Minibinder design against an archaeal lipoate–protein ligase

A phenylalanine in a loop of the target, an archaeal lipoate–protein ligase, lies in the middle of this binding site, with a tyrosine and several acidic residues close by. The binder is a helical miniprotein of 74 residues. Its structures, and every verdict on whether a mutation helps or hurts binding, come from computation rather than experiment.

Target sequence: MDSIVKKQFKVAGGKLLKASFSVDEGKLKDVKITGDFFLYPEEAIEGLILSLNDIEFEESIIEKAVSVYLKDNNAEFVGASPNDVAKLFTQEVEDSK

Starting binder sequence: GKEEAELAIKIYNGMLPKHKKIVDKVVKRAKSPEDALEIAREVVREEFGEKEDYPPYSNPNNIADVAKELVKLR

A model of the two together, with the target as the first chain:
């Protein structure tokens, strides 16, 4: 049983990404991504978000999952990158380090 | 510039019909590219209501970024 985590990440150029998710036994659940980006074509965005459910909550694993999805589905981010998405989910609070 | 316009056209062409309709309304209503954000906020509010968080394709900021480039081309 896990609380919903909300994160935001500002990419270079000032665009804001947001995520809502929970982590259950080290894995992502109930993933939602919003913000100032596009995934071309539009029909690919639901599949991307679904593909992030049940993967391990780890930056390199998330980045790879996003990259693989884009390649396999001929999809393309605009305004963000797979690394930006991975950081969005896994970033630590800056002042808590 | 040319790169921004090409990207906006690509994004527009990849949208589902319901979101193309939103962009079309903004382009039709805007008097200039500078109006696009204000008009996008109005159109999105009319169609989807006021929200704190928008999915990318109904986000007024994103809609405006596409629409302003299309306004420049009309």
């Amino acid at each position: 049983m896990d609380s919903i985590v909300k994160k935001q990440f500002k990419v270079a150029g000032g665009k804001l990404l947001k995520a809502s998710f929970s982590v259950d036994e080290g894995k992502l659940k109930d993933v939602k991504i919003t913000g100032d980006f596009f995934l071309y074509p539009e029909e690919a965005i639901e599949g991307l978000i679904l593909s992030l459910n049940d993967i391990e909550f780890e930056e390199s694993i998330i980045e790879k999952a996003v990259s693989v999805y884009l390649k396999d589905n001929n999809a393309e981010f605009v305004g963000a990158s797979p690394n930006d998405v991975a950081k969005l989910f896994t970033q630590e609070v800056e002042d808590s380090k | 510039g040319k790169e921004e316009a090409e990207l906006a056209i690509k994004i527009y062409n990849g949208m589902l019909p319901k979101h193309k309709k939103i962009v079309d309304k903004v382009v039709k209503r805007a008097k200039s590219p500078e109006d696009a954000l204000e008009i996008a906020r109005e159109v999105v509010r009319e169609e989807f209501g006021e929200k704190e968080d928008y999915p990318p394709y109904s986000n007024p900021n994103n809609i405006a970024d596409v629409a302003k480039e299309l306004v420049k081309l009309r």

That phenylalanine, the target's F38, is initially surrounded by the binder's I11, M15, Y57, N62 and V66. To one side, the binder's first helix meets the target's Y40, E76 and V78, while the binder's G14, L16 and H19 hydrogen-bond to the target's E42. Every mutation below is in the binder, and each candidate is compared with the parent, the best design up to that point.

1. Is Y57->R predicted to raise, lower or preserve binding? It lowers it sharply. In the parent, this loop tyrosine rests against the target's F38 and E42 and hydrogen-bonds to the backbone of L39. With arginine, the binder cannot be placed reliably. A positive charge might seem to suit E42, but a flexible side chain probably cannot replace a ring that offers both a broad surface and a well-placed hydroxyl.

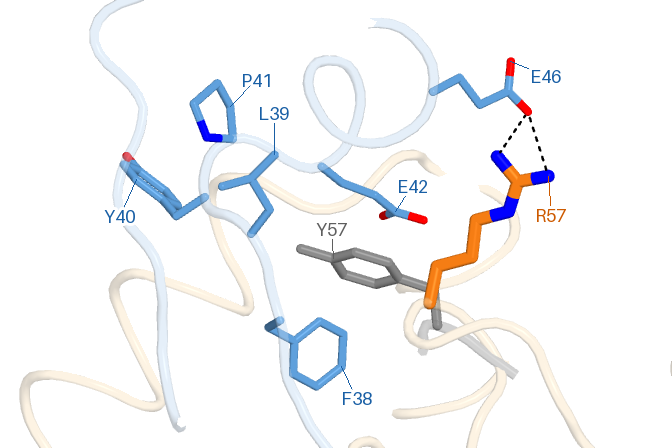
Y57->R near the target's F38, L39 and E42, with the old side chain in gray, the new one in orange and target residues in blue. Throughout, dashed lines are the polar contacts of just the one model drawn; the discussion ignores those that don't recur across predictions.

2. What does I11->Y + D53->E do to the modelled strength of the complex? It weakens it. The binder's I11, on the first helix, touches the target's F38 and V78, and its loop residue D53 forms a salt bridge with the target's K18. The candidate has no dependable binding pose. Tyrosine may be too bulky, or the longer acid may fit poorly, and this pair cannot separate the two.

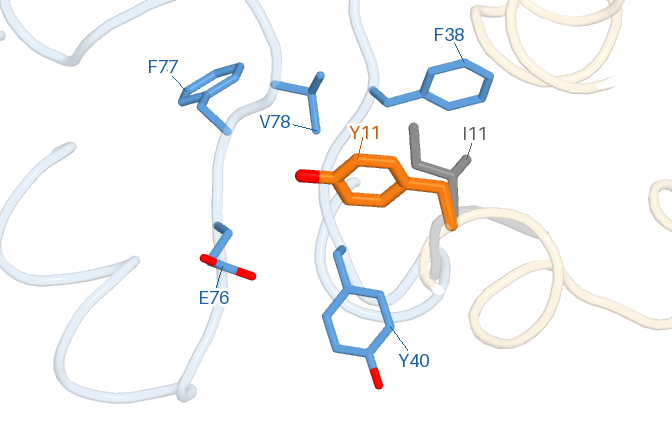
I11->Y beside the target's F38, Y40 and V78.

3. Does predicted binding go down after I11->F? Yes, it does. The binder's position on the target is again uncertain, now from a single mutation. Since both aromatic replacements occur in weaker candidates, the space by the target's F38 and V78 seems better suited to a compact, branched side chain.

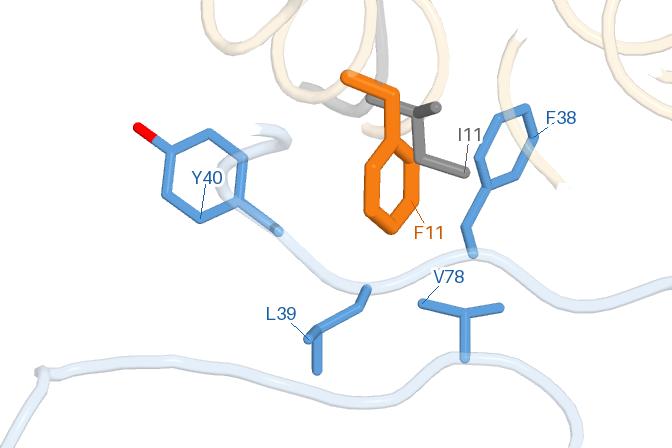
I11->F beside the target's F38, Y40 and V78.

4. Where is the L16->Y candidate predicted to land relative to the parent? On par, so the parent stays. The binder's L16 sits in the loop after the first helix, lying against the target's E42 and hydrogen-bonding to it through the backbone. Tyrosine keeps both interactions and also reaches the target's E43, but the added surface brings no clear gain.

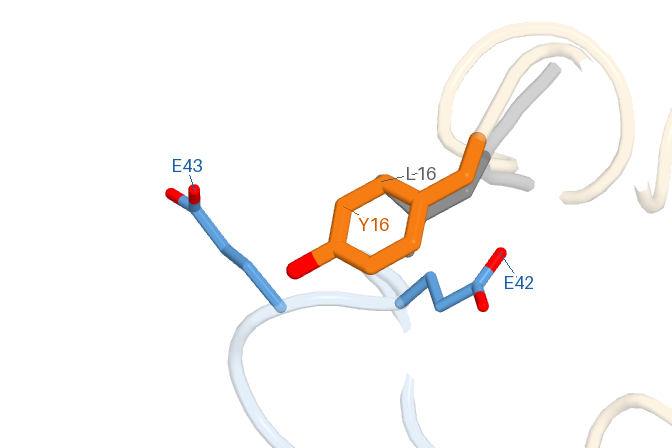
L16->Y next to the target's E42 and E43.

5. Should L7->V + M15->L raise, lower or preserve computed binding? It lowers it. In the parent, L7 on the first helix meets the target's V78, and M15 in the following loop meets F38. No trustworthy pose emerges for the candidate. Both replacements are hydrophobic but shorter, so lost reach is a plausible cause, though neither can be blamed individually.

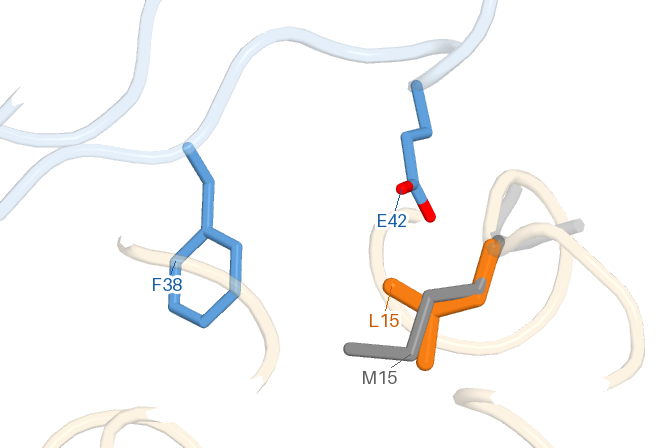
M15->L near the target's F38 and E42.

6. How does L16->Y + S58->E affect the predicted strength of the complex? It strengthens it, and this candidate becomes the parent. The binder's Y16 again keeps the backbone hydrogen bond to the target's E42 and covers E42 and E43. Because L16->Y alone was neutral, the gain points to S58->E, by itself or together with the tyrosine. Neither serine nor glutamate at this loop position holds a steady contact with the target, so the contacts leave the gain unexplained.

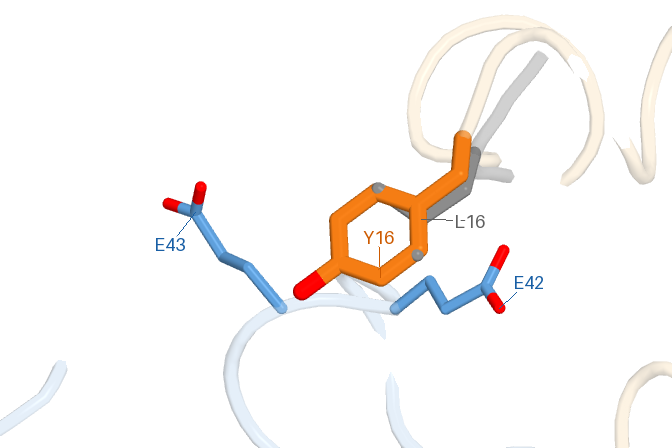
L16->Y, as part of the double mutant, next to the target's E42 and E43.

7. After K10->I, is binding expected to fall? No, it stays level, and the parent is kept. The binder's K10, on the first helix, leans on the target's Y40 and forms a salt bridge with E76. Isoleucine keeps the ring contact but gives up the bridge, and the binder's I11 loses touch with V78. The bridge appears dispensable, as exposed ion pairs often are.

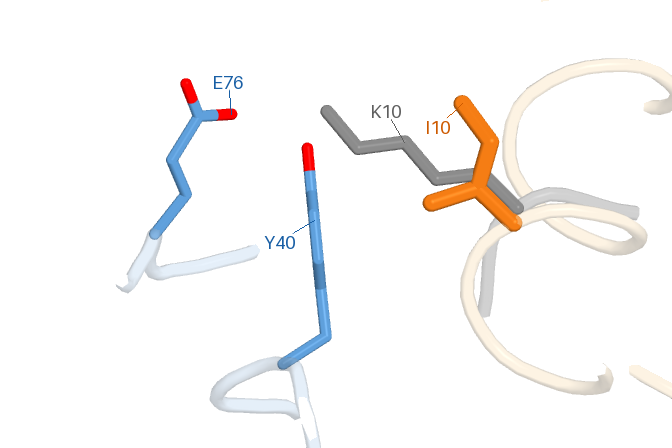
K10->I beside the target's Y40 and E76.

8. Where does K10->D + N62->D fall against the parent in predicted binding? About even, and neither mutation is carried forward. The binder's D10 still touches the target's Y40, without the E76 bridge. On the fourth helix, N62 hydrogen-bonds to the target's backbone at G35 and F37. Aspartate keeps only the F37 bond, loses contact with F38 and brings a like charge close to D36. Meanwhile the binder's L7 and I11 move from V78 to Y40, with I11 also trading F38 for F37, a rearrangement that may offset the losses.

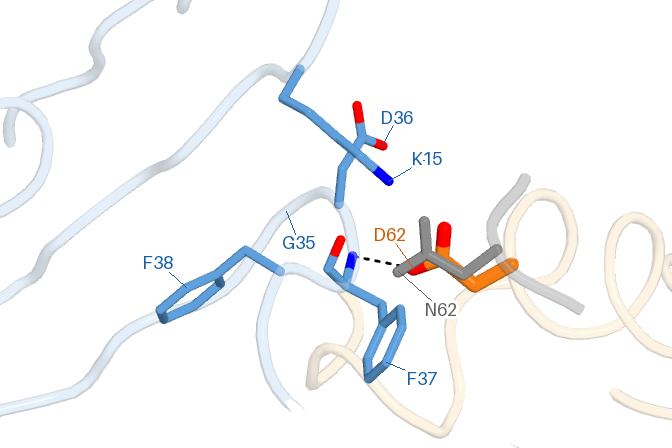
N62->D near the target's G35, D36, F37 and F38.

9. Does Y16->S + N62->T raise, lower or preserve modelled binding? It lowers it greatly. The binder's S16 keeps the backbone bond to the target's E42 and adds a side-chain one, but the ring's cover over E42 and E43 is gone. Its T62 touches the target's D36, F37 and F38 without the asparagine's bonds to the backbone, and its M15 comes away from F38. Either mutation could account for the drop.

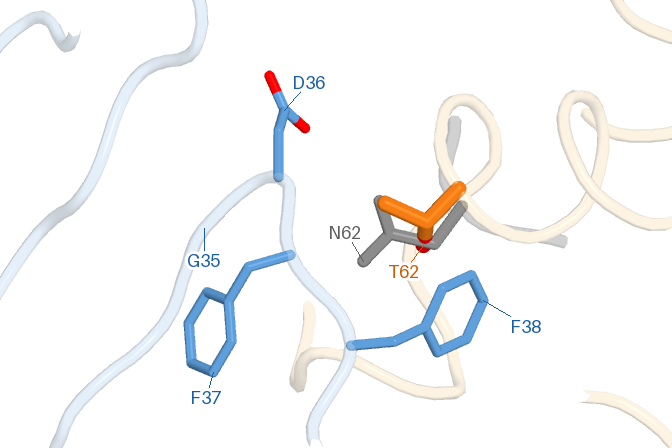
N62->T near the target's G35, D36, F37 and F38.

10. What is Y16->F expected to do to the strength of the complex? Nothing notable, so tyrosine stays. Phenylalanine makes the same backbone bond to the target's E42 and lies over E42 and E43 in the same way. The tyrosine hydroxyl therefore seems to contribute little.

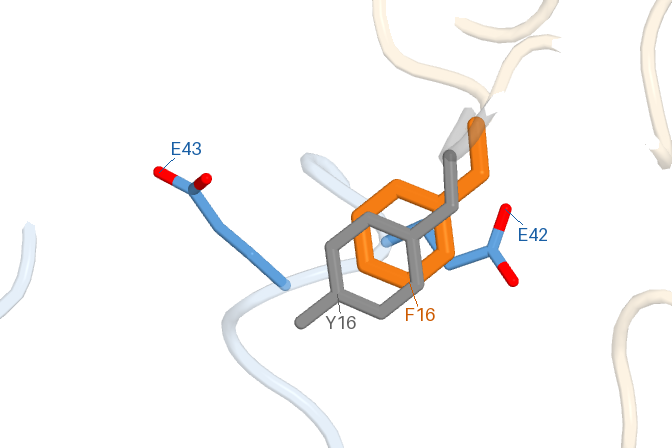
Y16->F next to the target's E42 and E43.

11. Does K10->N + M15->I reduce predicted binding? Yes, by a wide margin. The binder's N10 keeps the contact with the target's Y40 and loses the E76 salt bridge, while I15 touches E42 in place of the methionine's F38. Earlier candidates lost that bridge without harm, so suspicion falls on position 15, where a side chain branched near the backbone may sit badly in the loop. This pair does not prove it.

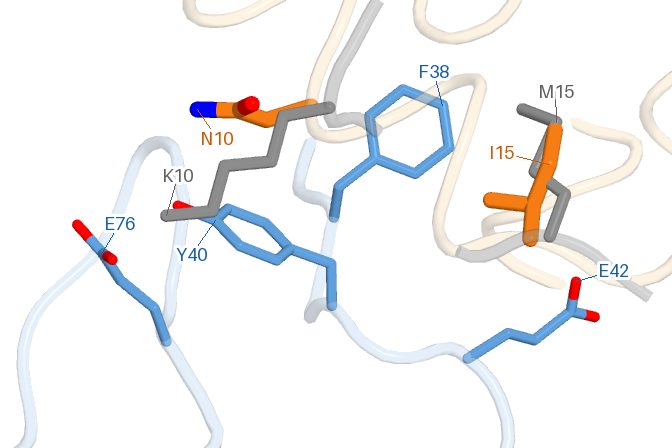
K10->N + M15->I among the target's F38, Y40, E42 and E76.

12. Where does the L7->E candidate stand in predicted binding? Far above the parent, which it replaces. Leucine touched the target's V78, whereas glutamate lies against Y40, and the binder's I11 makes the same switch. The binder's K10 loses its bridge to E76, and M15 leaves F38. The new acid sits close to the target's E76, which would normally be unfavorable. The first helix may seat better against Y40, but a similar shift in candidate 8 came with no net gain, so this is at best a partial explanation.

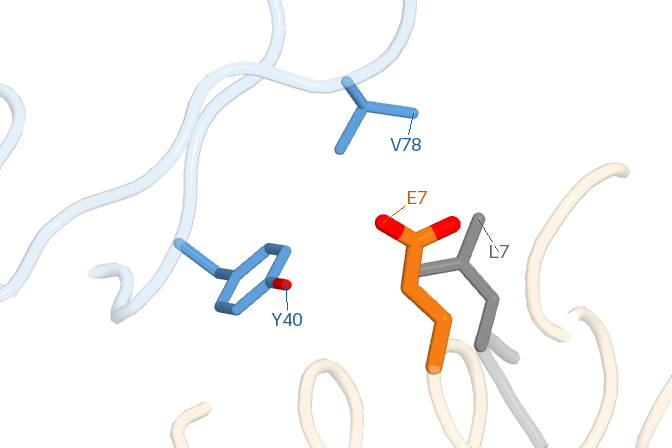
L7->E beside the target's Y40 and V78.

13. Is Y16->S expected to raise, lower or preserve binding? It lowers it steeply. Serine again gains a side-chain hydrogen bond to the target's E42 while giving up the ring's contact with E42 and E43. The binder's E7 and I11 also slip from Y40 back to V78, and the bridge from K10 to E76 returns. With leucine, tyrosine and phenylalanine all tolerated, position 16 appears to need nonpolar bulk more than another hydrogen bond. This mutation alone could explain the drop in candidate 9.

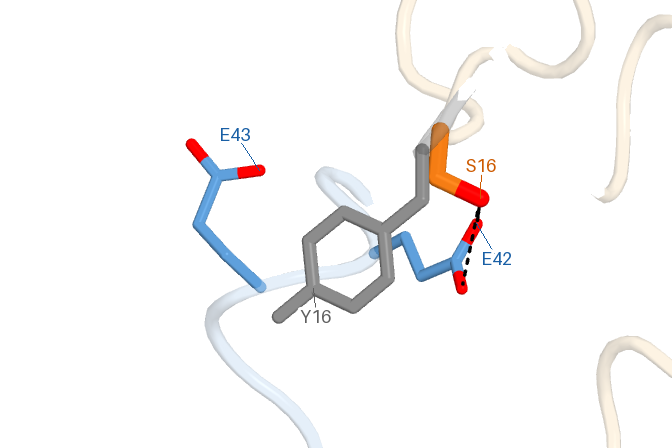
Y16->S next to the target's E42 and E43.

14. What happens to the computed strength of the complex with E7->W + Y16->R? It weakens considerably. The binder's W7 lies against the target's F38 and V78 in place of Y40, which I11 also leaves. Its R16 keeps the tyrosine's contacts but forms no salt bridge with E42 or E43. The bridge from K10 to the target's E76 and the bond from N62 to G35 reappear without rescuing the candidate. The two mutations cannot be judged separately.

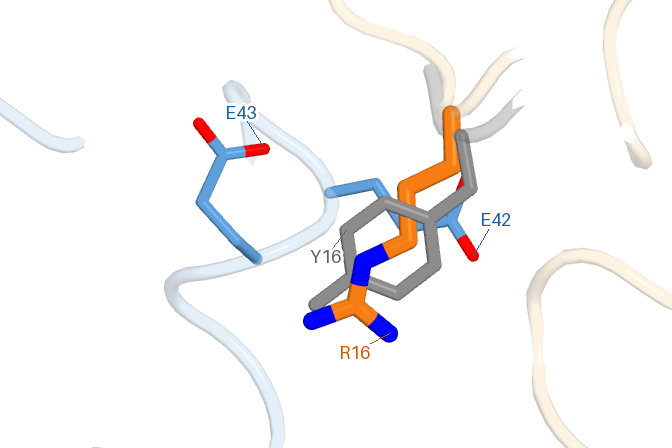
Y16->R next to the target's E42 and E43.

15. Will modelled binding drop after E7->M? Yes, heavily. Methionine removes the like-charge pairing with the target's E76 and touches V78, much as the original leucine did. The binder's K10 regains its bridge and N62 its bond to G35, but positions 7 and 11 both lose Y40. This supports the inference that the arrangement adopted with glutamate matters more than hydrophobic contact with V78.

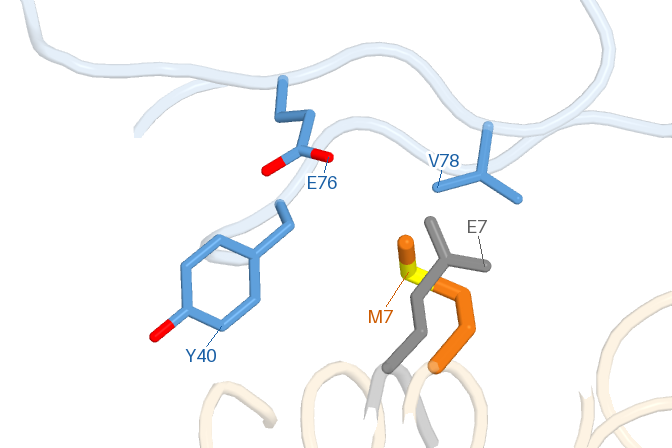
E7->M near the target's Y40, E76 and V78.

16. Where do the predictions place M15->K + V66->M relative to the parent? Far below it. The binder's M15 now only grazes the target's E42, while V66, on the fourth helix, rests on F38. The candidate cannot be positioned with any certainty. A longer side chain may crowd F38, or lysine may be unsuited to the loop, and the two possibilities remain unresolved.

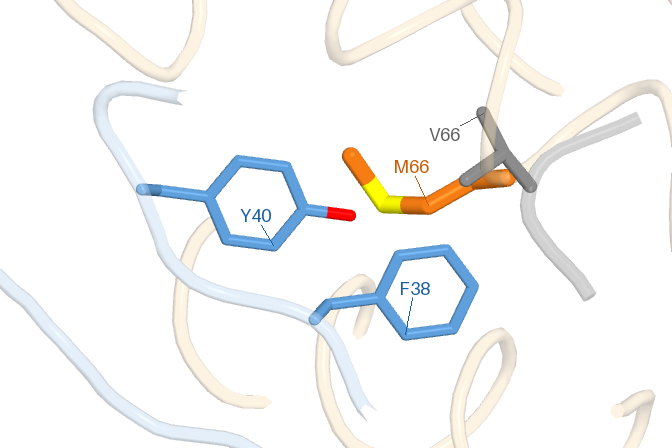
V66->M near the target's F38 and Y40.

17. Does M15->L + Y54->F raise, lower or preserve predicted binding? It lowers it substantially. The binder's L15 makes fuller contact with the target's E42 than methionine did. Its loop residue Y54 brushes the target's T34 and G35, and phenylalanine brushes only T34. The binder's E7 also moves away from E76. These small changes do not explain so large a loss, although every candidate that replaces M15 has fared worse, always with a second mutation present.

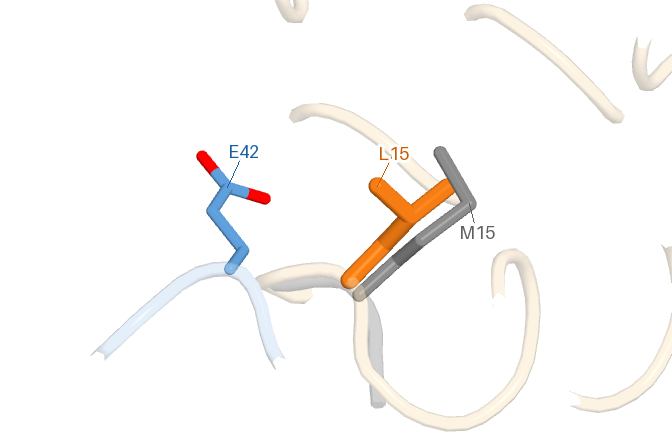
M15->L next to the target's E42.

18. What does Y16->F + N62->A do to the expected strength of the complex? It weakens it severely. The binder's F16 preserves the tyrosine's contacts. Its A62 touches the target's D36 and F38 but cannot make the asparagine's hydrogen bond to the F37 backbone. The binder's E7 and I11 retreat from Y40 to V78, and K10 again pairs with E76. Since Y16->F was neutral in an earlier parent, N62->A is the likelier cause.

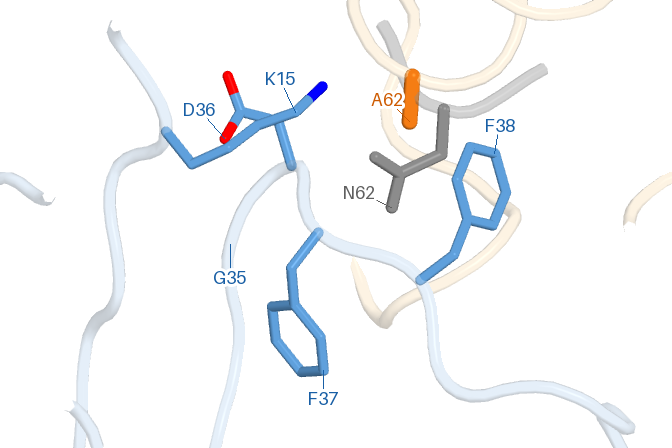
N62->A near the target's D36, F37 and F38.

The best design overall is candidate 12, which carries L7->E + L16->Y + S58->E. It has a confidently modelled interface and is predicted to bind far better than the starting design.

Final binder sequence: GKEEAEEAIKIYNGMYPKHKKIVDKVVKRAKSPEDALEIAREVVREEFGEKEDYPPYENPNNIADVAKELVKLR

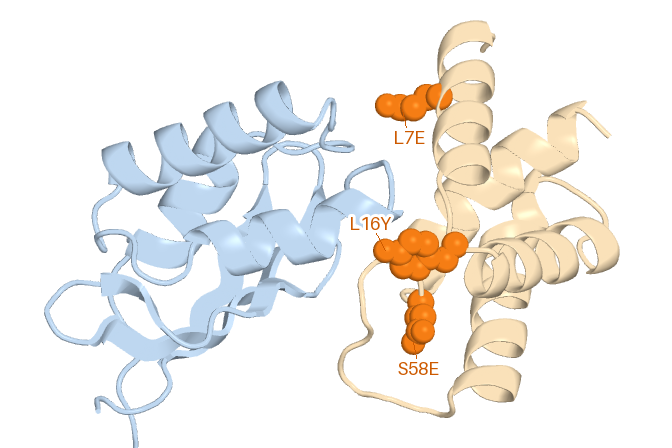
The final complex, with the target in pale blue, the binder in pale orange and the side chains that differ from the start as orange spheres.

The predictions favor a binder that surrounds the target's F38 with I11, Y57, N62 and V66. Position 57 does far better with tyrosine than arginine, and position 11 better with isoleucine than an aromatic ring. Position 62 seems to need a side chain that can hydrogen-bond to the target's F37 backbone, as asparagine and aspartate do. Over the target's E42, position 16 calls for a large, mostly nonpolar residue rather than serine. The binder's G14, H19, D53, P56, N59 and N61 also hold contacts throughout the interface, though none is tested alone.

On the first helix, the predictions favor glutamate at position 7, with it and I11 against the target's Y40, and disfavor hydrophobic residues there that reach for V78. Position 10 is tolerant, and its salt bridge to the target's E76 appears optional. Glutamate at 58 and methionine at 15 are worth keeping, although direct contacts explain neither preference and the evidence for methionine comes only from paired mutations.